# An antibody Fv against the helical face of a YCII-related protein

The site on this YCII-related domain-containing protein from Saprolegniaceae poses a problem of mixed chemistry. Charged and hydrophobic side chains lie close together on a mostly helical surface, so an antibody must cover the nonpolar parts without stranding the charges. Nothing here was measured: every structure and outcome comes from a model's prediction.

Target: MNVHRVAARALSTVPTMRPLWMLRYTYVDGMLHKRDPFRKAHLEHIGKWTANTGFQPKLLMAGAFADPVDGAAFIFEAESPAIVEDFAKKDPYVANDLVTSFDVRQYNVVEFKKAP

Starting Fv: VH: EVKLHQSGAELVNPGASVKISCKAPGYISIFYFMEWVKQRPGHGLEWIGEIFLAFGTANYNEKFKDKATFTADTSSNTAYMQLSSLTSDDSAVYYCAKWPYDYWGQGTTVTVSS VL: DIELTQSPSSMYASLGERVTITCKASQDVFKMLNWFQQKPGKSPKTLIYHANKLNDGVPSRFSGSGSGQDYSLIISSLEFEDMGIYYCLQSSSDPSTFGGGTKLELK

A model of the two together, with the target as the first chain:
């Protein structure tokens, strides 16, 4: 038995490249107050996309920038950017003109820690 | 049909505390607000507050901020409301509802006796 | 707090009649306005959410309309099981607030 192969397996938590999609929002001035009537609807919209059905697309991460609250970023596992654009267009924040611009870019992720 | 299940009726002494549970089905994402509502005759329906399950962050109606405490257990998709320092004014039916109020719990009757 | 004023407070209607209940908000609620029915001793049953969306399992004779401050619940043809108290509820701004209710009775 080659000891070198055993050592390689012991060291093989190799990072993997995983192509994802990043959606970024730029918010209007005064977002923190202007979002109040729409915030729950926005979070419900997110919840619909985080349901684990075993299907693509999946919203993996969602976050808002802080100090100031002037934008947000979302990370998707999806087959195409069109699916991510559909999420954005149906978002209550976008539909109610709280987002001045958004873009969708392929985002290649290196994973350093594997789930058990 | 989504059903929210609340814990059973409570008969309690003045000054005690009670904790009411509200369970959503496990297939429902935890990214939602659970709303709490008080109903009694002559006072209509009153919003007590809410908790966002995913973060455990709570918002309270100022009227109830010293009466109610919300917690959540995300592993069981369950929200809790604790009512403290109970008085006869706390005797009511308490409902949970999932925002946007498309689903309601069956209600929990709390009776504060002497 | 956003005040919701329901009209009428009570009414009688005949089977098959078209019934309209209104809810006026003290400010814009951005269609975050629900209608629910409550029968004596029972939990609320939401009929309409977000002003005009029919909840699962609710008969199509129920509909909602409105925007801004003015909202309506419509029953196109009243049936016996529609007796009860109808409430509007806004959830656009904390605290969420409720209308005073409309008691619907059969003639």
């Amino acid at each position: 038995m080659n000891v070198h192969r055993v050592a390689a397996r012991a060291l093989s938590t190799v990072p993997t490249m995983r192509p994802l999609w990043m959606l970024r929002y730029t918010y209007v001035d005064g977002m923190l107050h202007k979002r109040d009537p729409f915030r729950k609807a926005h979070l419900e919209h997110i919840g619909k996309w985080t349901a684990n059905t075993g299907f693509q697309p999946k919203l993996l991460m969602a976050g808002a920038f802080a100090d100031p609250v002037d934008g947000a970023a979302f990370i998707f596992e999806a087959e195409s950017p069109a699916i991510v654009e559909d999420f954005a267009k149906k978002d209550p924040y976008v539909a109610n003109d709280l987002v001045t611009s958004f873009d969708v870019r392929q985002y290649n992720v290196v994973e350093f820690k594997k789930a058990p | 049909e989504v059903k929210l299940h609340q814990s059973g009726a409570e008969l309690v002494n003045p000054g005690a505390s009670v904790k009411i549970s509200c369970k959503a089905p496990g297939y429902i994402s935890i990214f939602y607000f659970m709303e709490w509502v008080k109903q009694r005759p002559g006072h209509g329906l009153e919003w007590i507050g809410e908790i966002f399950l995913a973060f455990g962050t709570a918002n309270y109606n100022e009227k109830f901020k010293d009466k109610a405490t919300f917690t959540a257990d995300t592993s069981s998709n369950t929200a809790y409301m604790q009512l403290s320092s109970l008085t006869s004014d706390d005797s009511a039916v308490y409902y949970c509802a999932k925002w946007p109020y498309d689903y309601w719990g069956q209600g929990t009757t709390v009776t504060v006796s002497s | 707090d956003i005040e919701l004023t329901q009209s009428p407070s009570s009414m009688y209607a005949s089977l098959g009649e078209r019934v309209t209940i209104t809810c006026k908000a003290s400010q814009d609620v951005f269609k975050m306005l629900n209608w629910f029915q409550q029968k004596p001793g029972k939990s609320p049953k939401t009929l309409i959410y977000h002003a005009n969306k029919l909840n699962d399992g609710v008969p199509s004779r129920f509909s909602g309309s409105g925007s801004g401050q003015d909202y309506s619940l419509i029953i196109s043809s009243l049936e016996f099981e529609d007796m009860g108290i109808y409430y509007c509820l806004q959830s656009s701004s904390d605290p969420s607030t409720f209308g005073g209710g409309t008691k619907l009775e059969l003639k």

Numbering runs sequentially along each chain rather than following an antibody scheme. Antibody residues are marked heavy or light, and all others belong to the target. Each candidate is built on, and compared with, the current lead.

## The surface around Lys40

Heavy Phe33→Asp, in CDR-H1, is expected to reduce affinity sharply. The phenyl ring lies against Lys40 and Leu43, whereas the variant cannot be placed reliably. A carboxylate might pair with lysine, but it offers leucine little.

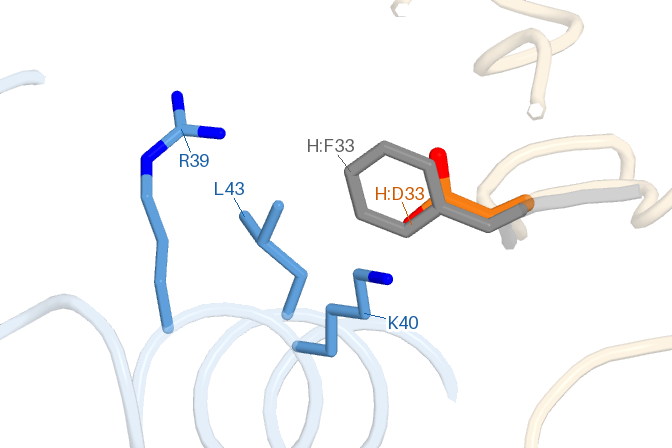
Heavy Phe33→Asp laid onto the earlier pose by Arg39, Lys40 and Leu43, with the old side chain gray, the new one orange and target residues blue. In every panel, a dashed line is a polar contact in that particular model; the discussion ignores those that don't recur across predictions.

Heavy Phe33→Ser also comes out far behind in the prediction, with no dependable pose. Serine is neutral, so charge alone cannot explain both losses; the missing ring probably matters.

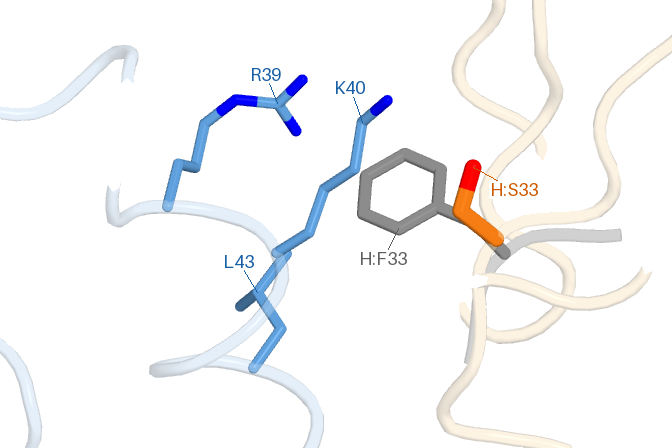
Heavy Phe33→Ser near Arg39, Lys40 and Leu43.

With heavy Phe33→Arg, the Fv is much less likely to bind, by the model, and its placement is again uncertain. Arginine is long but flexible, and would bring positive charge toward Lys40. Together these substitutions suggest a need for broad, nonpolar cover over Leu43 and the lysine's hydrocarbon stem.

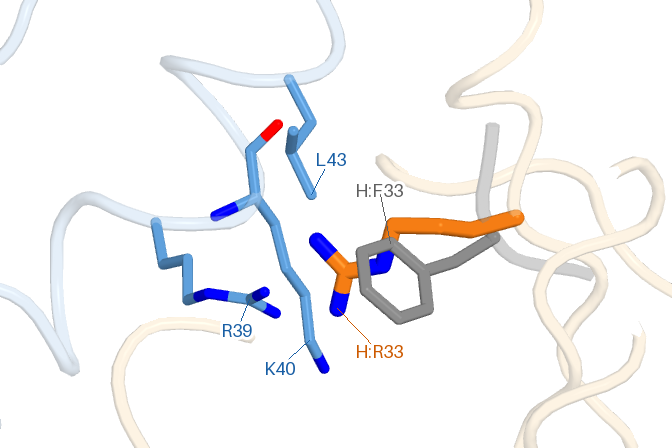
Heavy Phe33→Arg laid onto the earlier pose by Arg39, Lys40 and Leu43.

Light Asp94→Asn, in CDR-L3, is expected to enhance affinity, and becomes the current lead. A salt bridge to Lys40 gives way to a hydrogen bond. Heavy Glu50 already pairs with that lysine, so a neutral amide may relieve crowding of negative charge.

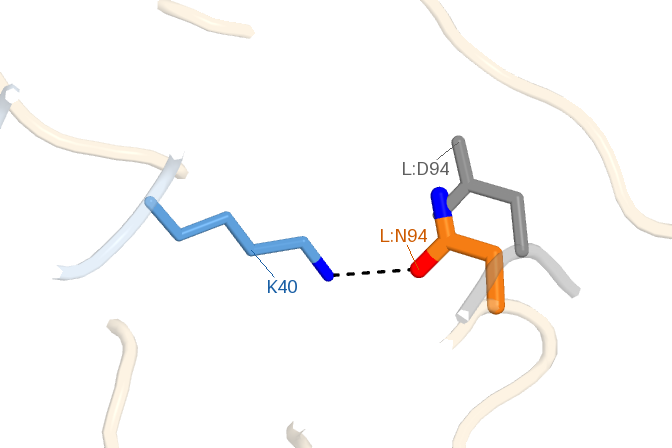
Light Asp94→Asn beside Lys40.

Heavy Glu50→Trp/light Ser92→Asp is predicted to be very harmful. In the current lead, heavy Glu50 in CDR-H2 forms a salt bridge with Lys40, and light Ser92 grazes Asp36 and Pro37. The variant has no reliable pose. Losing the ion pair and putting an acid near Asp36 are both plausible causes, and cannot be separated.

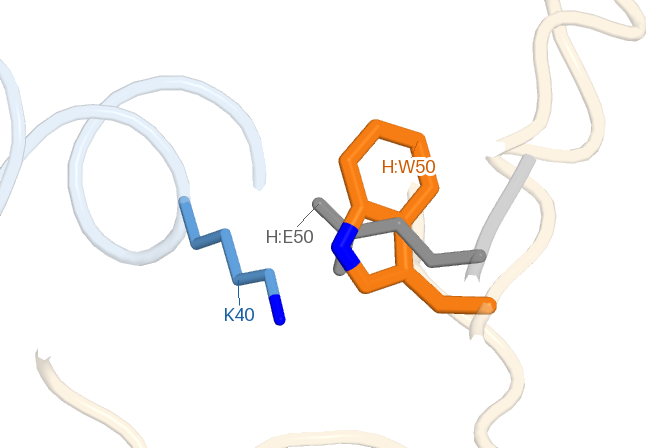
Heavy Glu50→Trp near Lys40.

## The heavy-chain footprint and its light-chain neighbors

Heavy Phe31→Tyr leaves predicted affinity about level and is not kept. This CDR-H1 ring shifts its packing from Ile46 and Gly47 to Gly47 and Ala51. Glycine leaves the helix surface open, and either aromatic seems able to rest there.

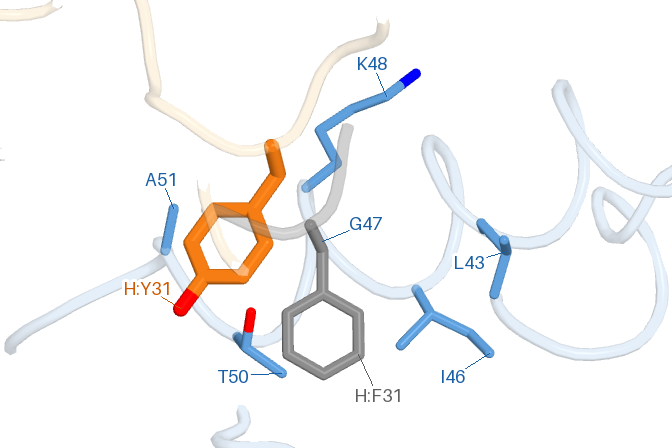
Heavy Phe31→Tyr among Leu43, Ile46, Gly47, Lys48, Thr50 and Ala51.

Heavy Glu35→Trp/light Ser91→Tyr is expected to be a far weaker binder. Heavy Glu35 makes another salt bridge to Lys40, which light Ser91 only brushes, and the variant finds no convincing orientation. Large rings may crowd the lysine while depriving it of a countercharge, though neither change is tested alone.

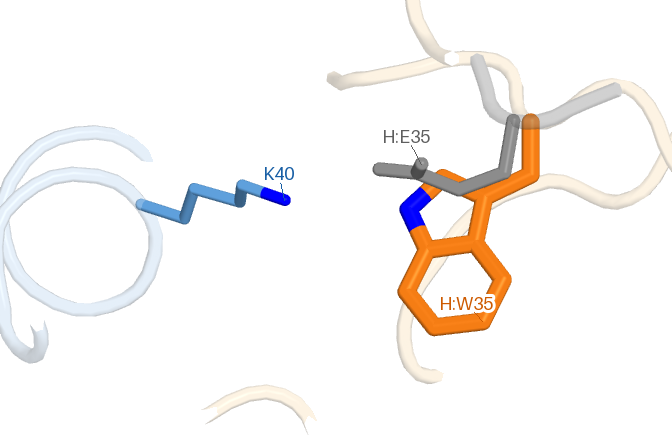
Heavy Glu35→Trp laid onto the earlier pose near Lys40.

Heavy Phe52→Leu/heavy Ala58→Thr, both in CDR-H2, comes out ahead in the prediction, and the pair is carried forward. Heavy Leu52 gives up the ring's packing on Leu43, and heavy position 58 has no steady target contact before or after. Elsewhere, light Met32 now packs against Phe38. The benefit may be indirect, since the contacts at the changed positions do not explain it.

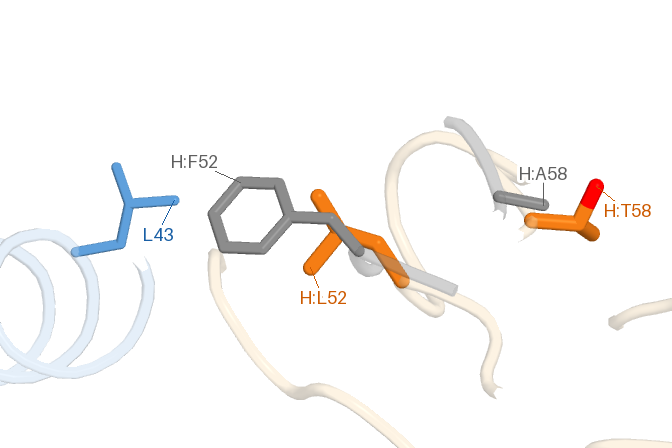
Heavy Phe52→Leu/heavy Ala58→Thr, with Leu43 drawn.

Heavy Trp99→Tyr, in CDR-H3, is predicted to be helpful and joins the current lead. Both rings cover Lys40, Ala41 and Glu44. With tyrosine, heavy Ser29 gains packing on Gly47 and heavy Pro100 on Glu44, although light Asn94 loses its hydrogen bond to Lys40. The smaller aromatic may let neighboring residues settle closer while preserving the central contact.

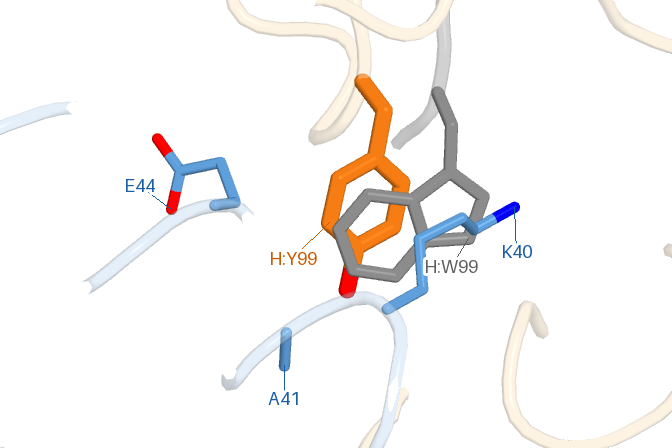
Heavy Trp99→Tyr against Lys40, Ala41 and Glu44.

## The flanking loops

Heavy Gly56→Arg is predicted to be harmless but brings no gain, so glycine stays. Neither residue steadily touches the target, and this part of CDR-H2 presumably has room for a long, charged side chain.

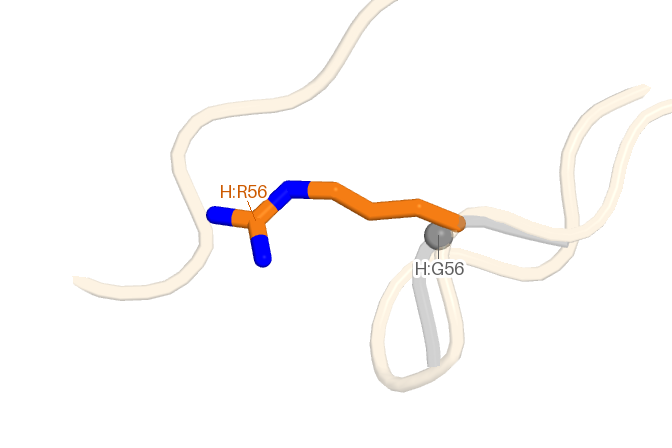
Heavy Gly56→Arg, with no target residue close enough to draw.

Light Phe30→Ile/light Ser92→Leu makes the Fv far less likely to bind, by the model. In CDR-L1, isoleucine still packs on Pro37 and Phe38, as phenylalanine does, while light Leu92 turns a glancing contact into packing on Pro37. The contacts alone do not account for the loss. A flat ring may suit proline and phenylalanine better, or leucine may be too bulky here.

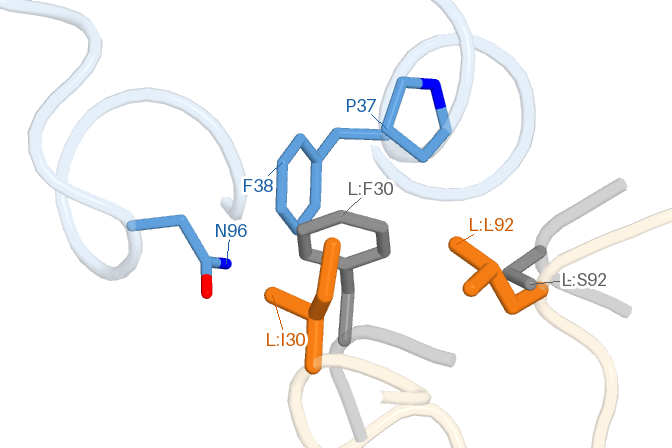
Light Phe30→Ile/light Ser92→Leu near Pro37, Phe38 and Asn96.

Heavy Phe55→Asn is expected to be a weaker binder. Neither side chain holds a steady contact with the target, so the cause is unclear; the ring may support the shape of CDR-H2.

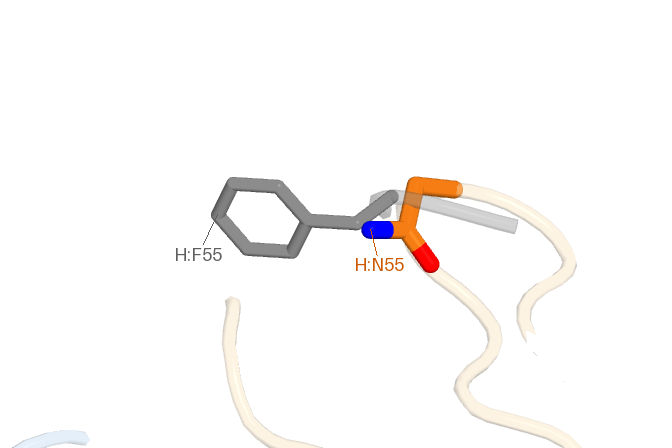
Heavy Phe55→Asn, with no target residue within drawing range.

The reversion heavy Leu52→Phe comes out about even in the prediction, and leucine is retained. The ring regains Leu43, heavy Phe31 picks up Gly47, and heavy Ser29 trades packing on Gly47 for a hydrogen bond to Thr50. However, the salt bridge from heavy Lys98 to Glu44 disappears. These exchanges may cancel, and they caution against crediting leucine for the earlier paired gain.

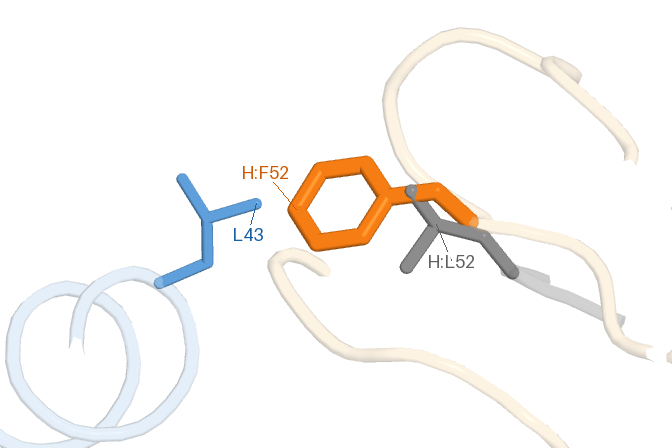
Heavy Leu52→Phe beside Leu43.

## CDR-H1 and CDR-H3 along the helix

Heavy Ile30→Gly/heavy Tyr99→Trp is expected to reduce affinity greatly. Glycine loses a faint contact with Thr50, while tryptophan still covers Lys40, Ala41 and Glu44. Light Asn94 recovers its hydrogen bond to Lys40, but heavy Ser29 leaves Gly47 and light Met32 leaves Phe38. This fits the earlier preference for tyrosine, though glycine may also loosen CDR-H1.

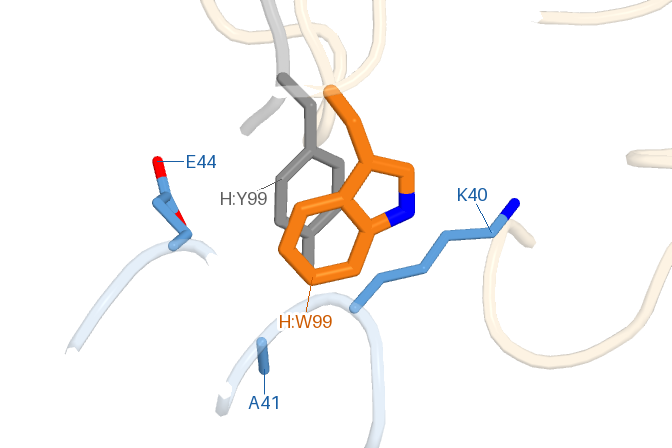
Heavy Tyr99→Trp against Lys40, Ala41 and Glu44.

Heavy Tyr32→Phe makes little difference to predicted affinity and is set aside. Neither ring has a steady target contact, and the hydroxyl appears dispensable.

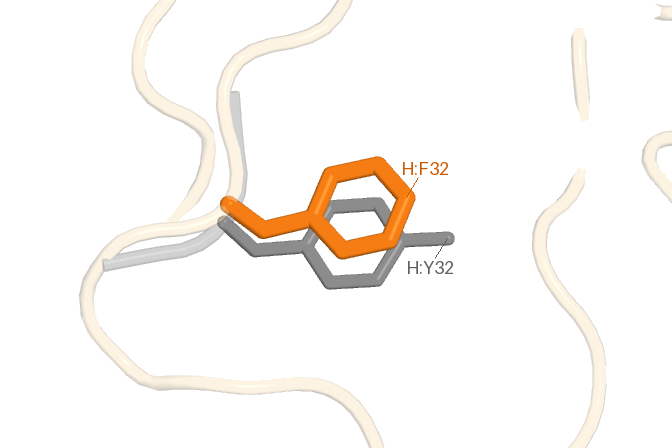
Heavy Tyr32→Phe, with no target residue near enough to show.

Heavy Phe31→Gly is predicted to be severely harmful. In the current lead the ring packs on Leu43 and Ile46, whereas glycine merely skims Glu44 and Gly47, and the pose shifts. Heavy Phe33 gains packing and a backbone hydrogen bond at Glu44, and heavy Phe55 reaches Ile46. Meanwhile, heavy Lys98 and heavy Pro100 lose Glu44, and heavy Ser29 loses Gly47. Since tyrosine is tolerated here, a ring probably helps hold the Fv in register.

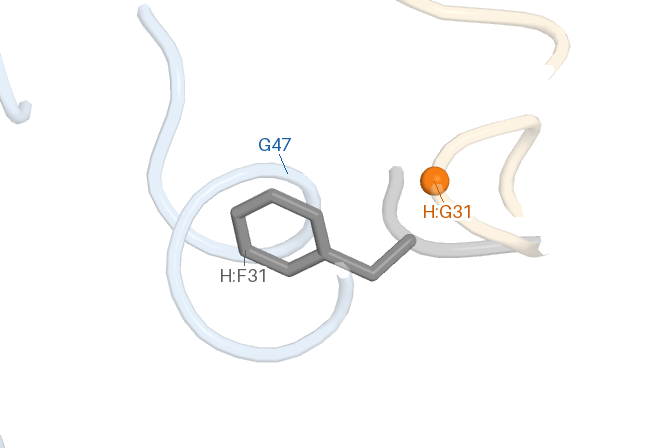
Heavy Phe31→Gly near Gly47, with the old binder laid onto the new pose.

Heavy Tyr99→Asn falls far behind in the prediction. A hydrogen bond to Glu44 replaces the ring's packing across Lys40, Ala41 and Glu44. The pose moves, breaking the heavy Lys98 salt bridge and the packing of heavy Ser29 and heavy Pro100. A small amide apparently cannot replace the aromatic surface that tyrosine and tryptophan both supply.

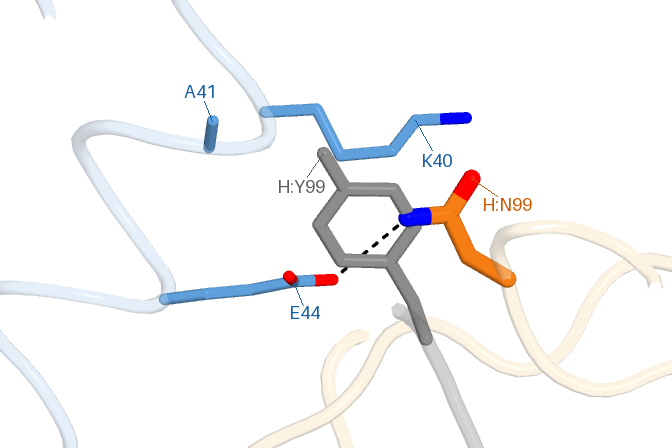
Heavy Tyr99→Asn near Lys40, Ala41 and Glu44.

## What the site asks of a binder

The best design carries heavy Phe52→Leu/heavy Ala58→Thr/heavy Trp99→Tyr/light Asp94→Asn. It is expected to be a much stronger binder than the starting Fv, although its modelled interface is only moderately confident.

Final Fv: VH: EVKLHQSGAELVNPGASVKISCKAPGYISIFYFMEWVKQRPGHGLEWIGEILLAFGTTNYNEKFKDKATFTADTSSNTAYMQLSSLTSDDSAVYYCAKYPYDYWGQGTTVTVSS VL: DIELTQSPSSMYASLGERVTITCKASQDVFKMLNWFQQKPGKSPKTLIYHANKLNDGVPSRFSGSGSGQDYSLIISSLEFEDMGIYYCLQSSSNPSTFGGGTKLELK

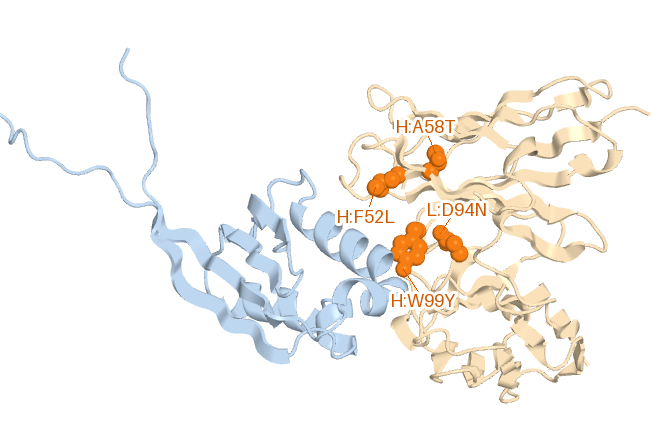
The final complex, with the target pale blue, the binder pale orange and side chains that differ from the start as orange spheres.

The predictions favor aromatic cover along the helix: phenylalanine at heavy 33 over Lys40 and Leu43, phenylalanine or tyrosine at heavy 31 near Ile46 and Gly47, and tyrosine rather than tryptophan at heavy 99 over Lys40, Ala41 and Glu44. Light Phe30 and light Met32 add nonpolar cover around Pro37 and Phe38.

Among these rings, heavy Glu35 and heavy Glu50 pair with Lys40, and heavy Lys98 with Glu44, though no candidate isolates their contributions. More charge need not help, since light 94 does better with a neutral amide than an acid.

The model argues against shrinking the rings at heavy 31, 33 or 99, putting a charge at heavy 33, or replacing heavy Phe55 with asparagine. On the weaker evidence of paired changes, it also favors keeping the glutamates around Lys40, the ring at light 30 and the small serines at light 91 and 92.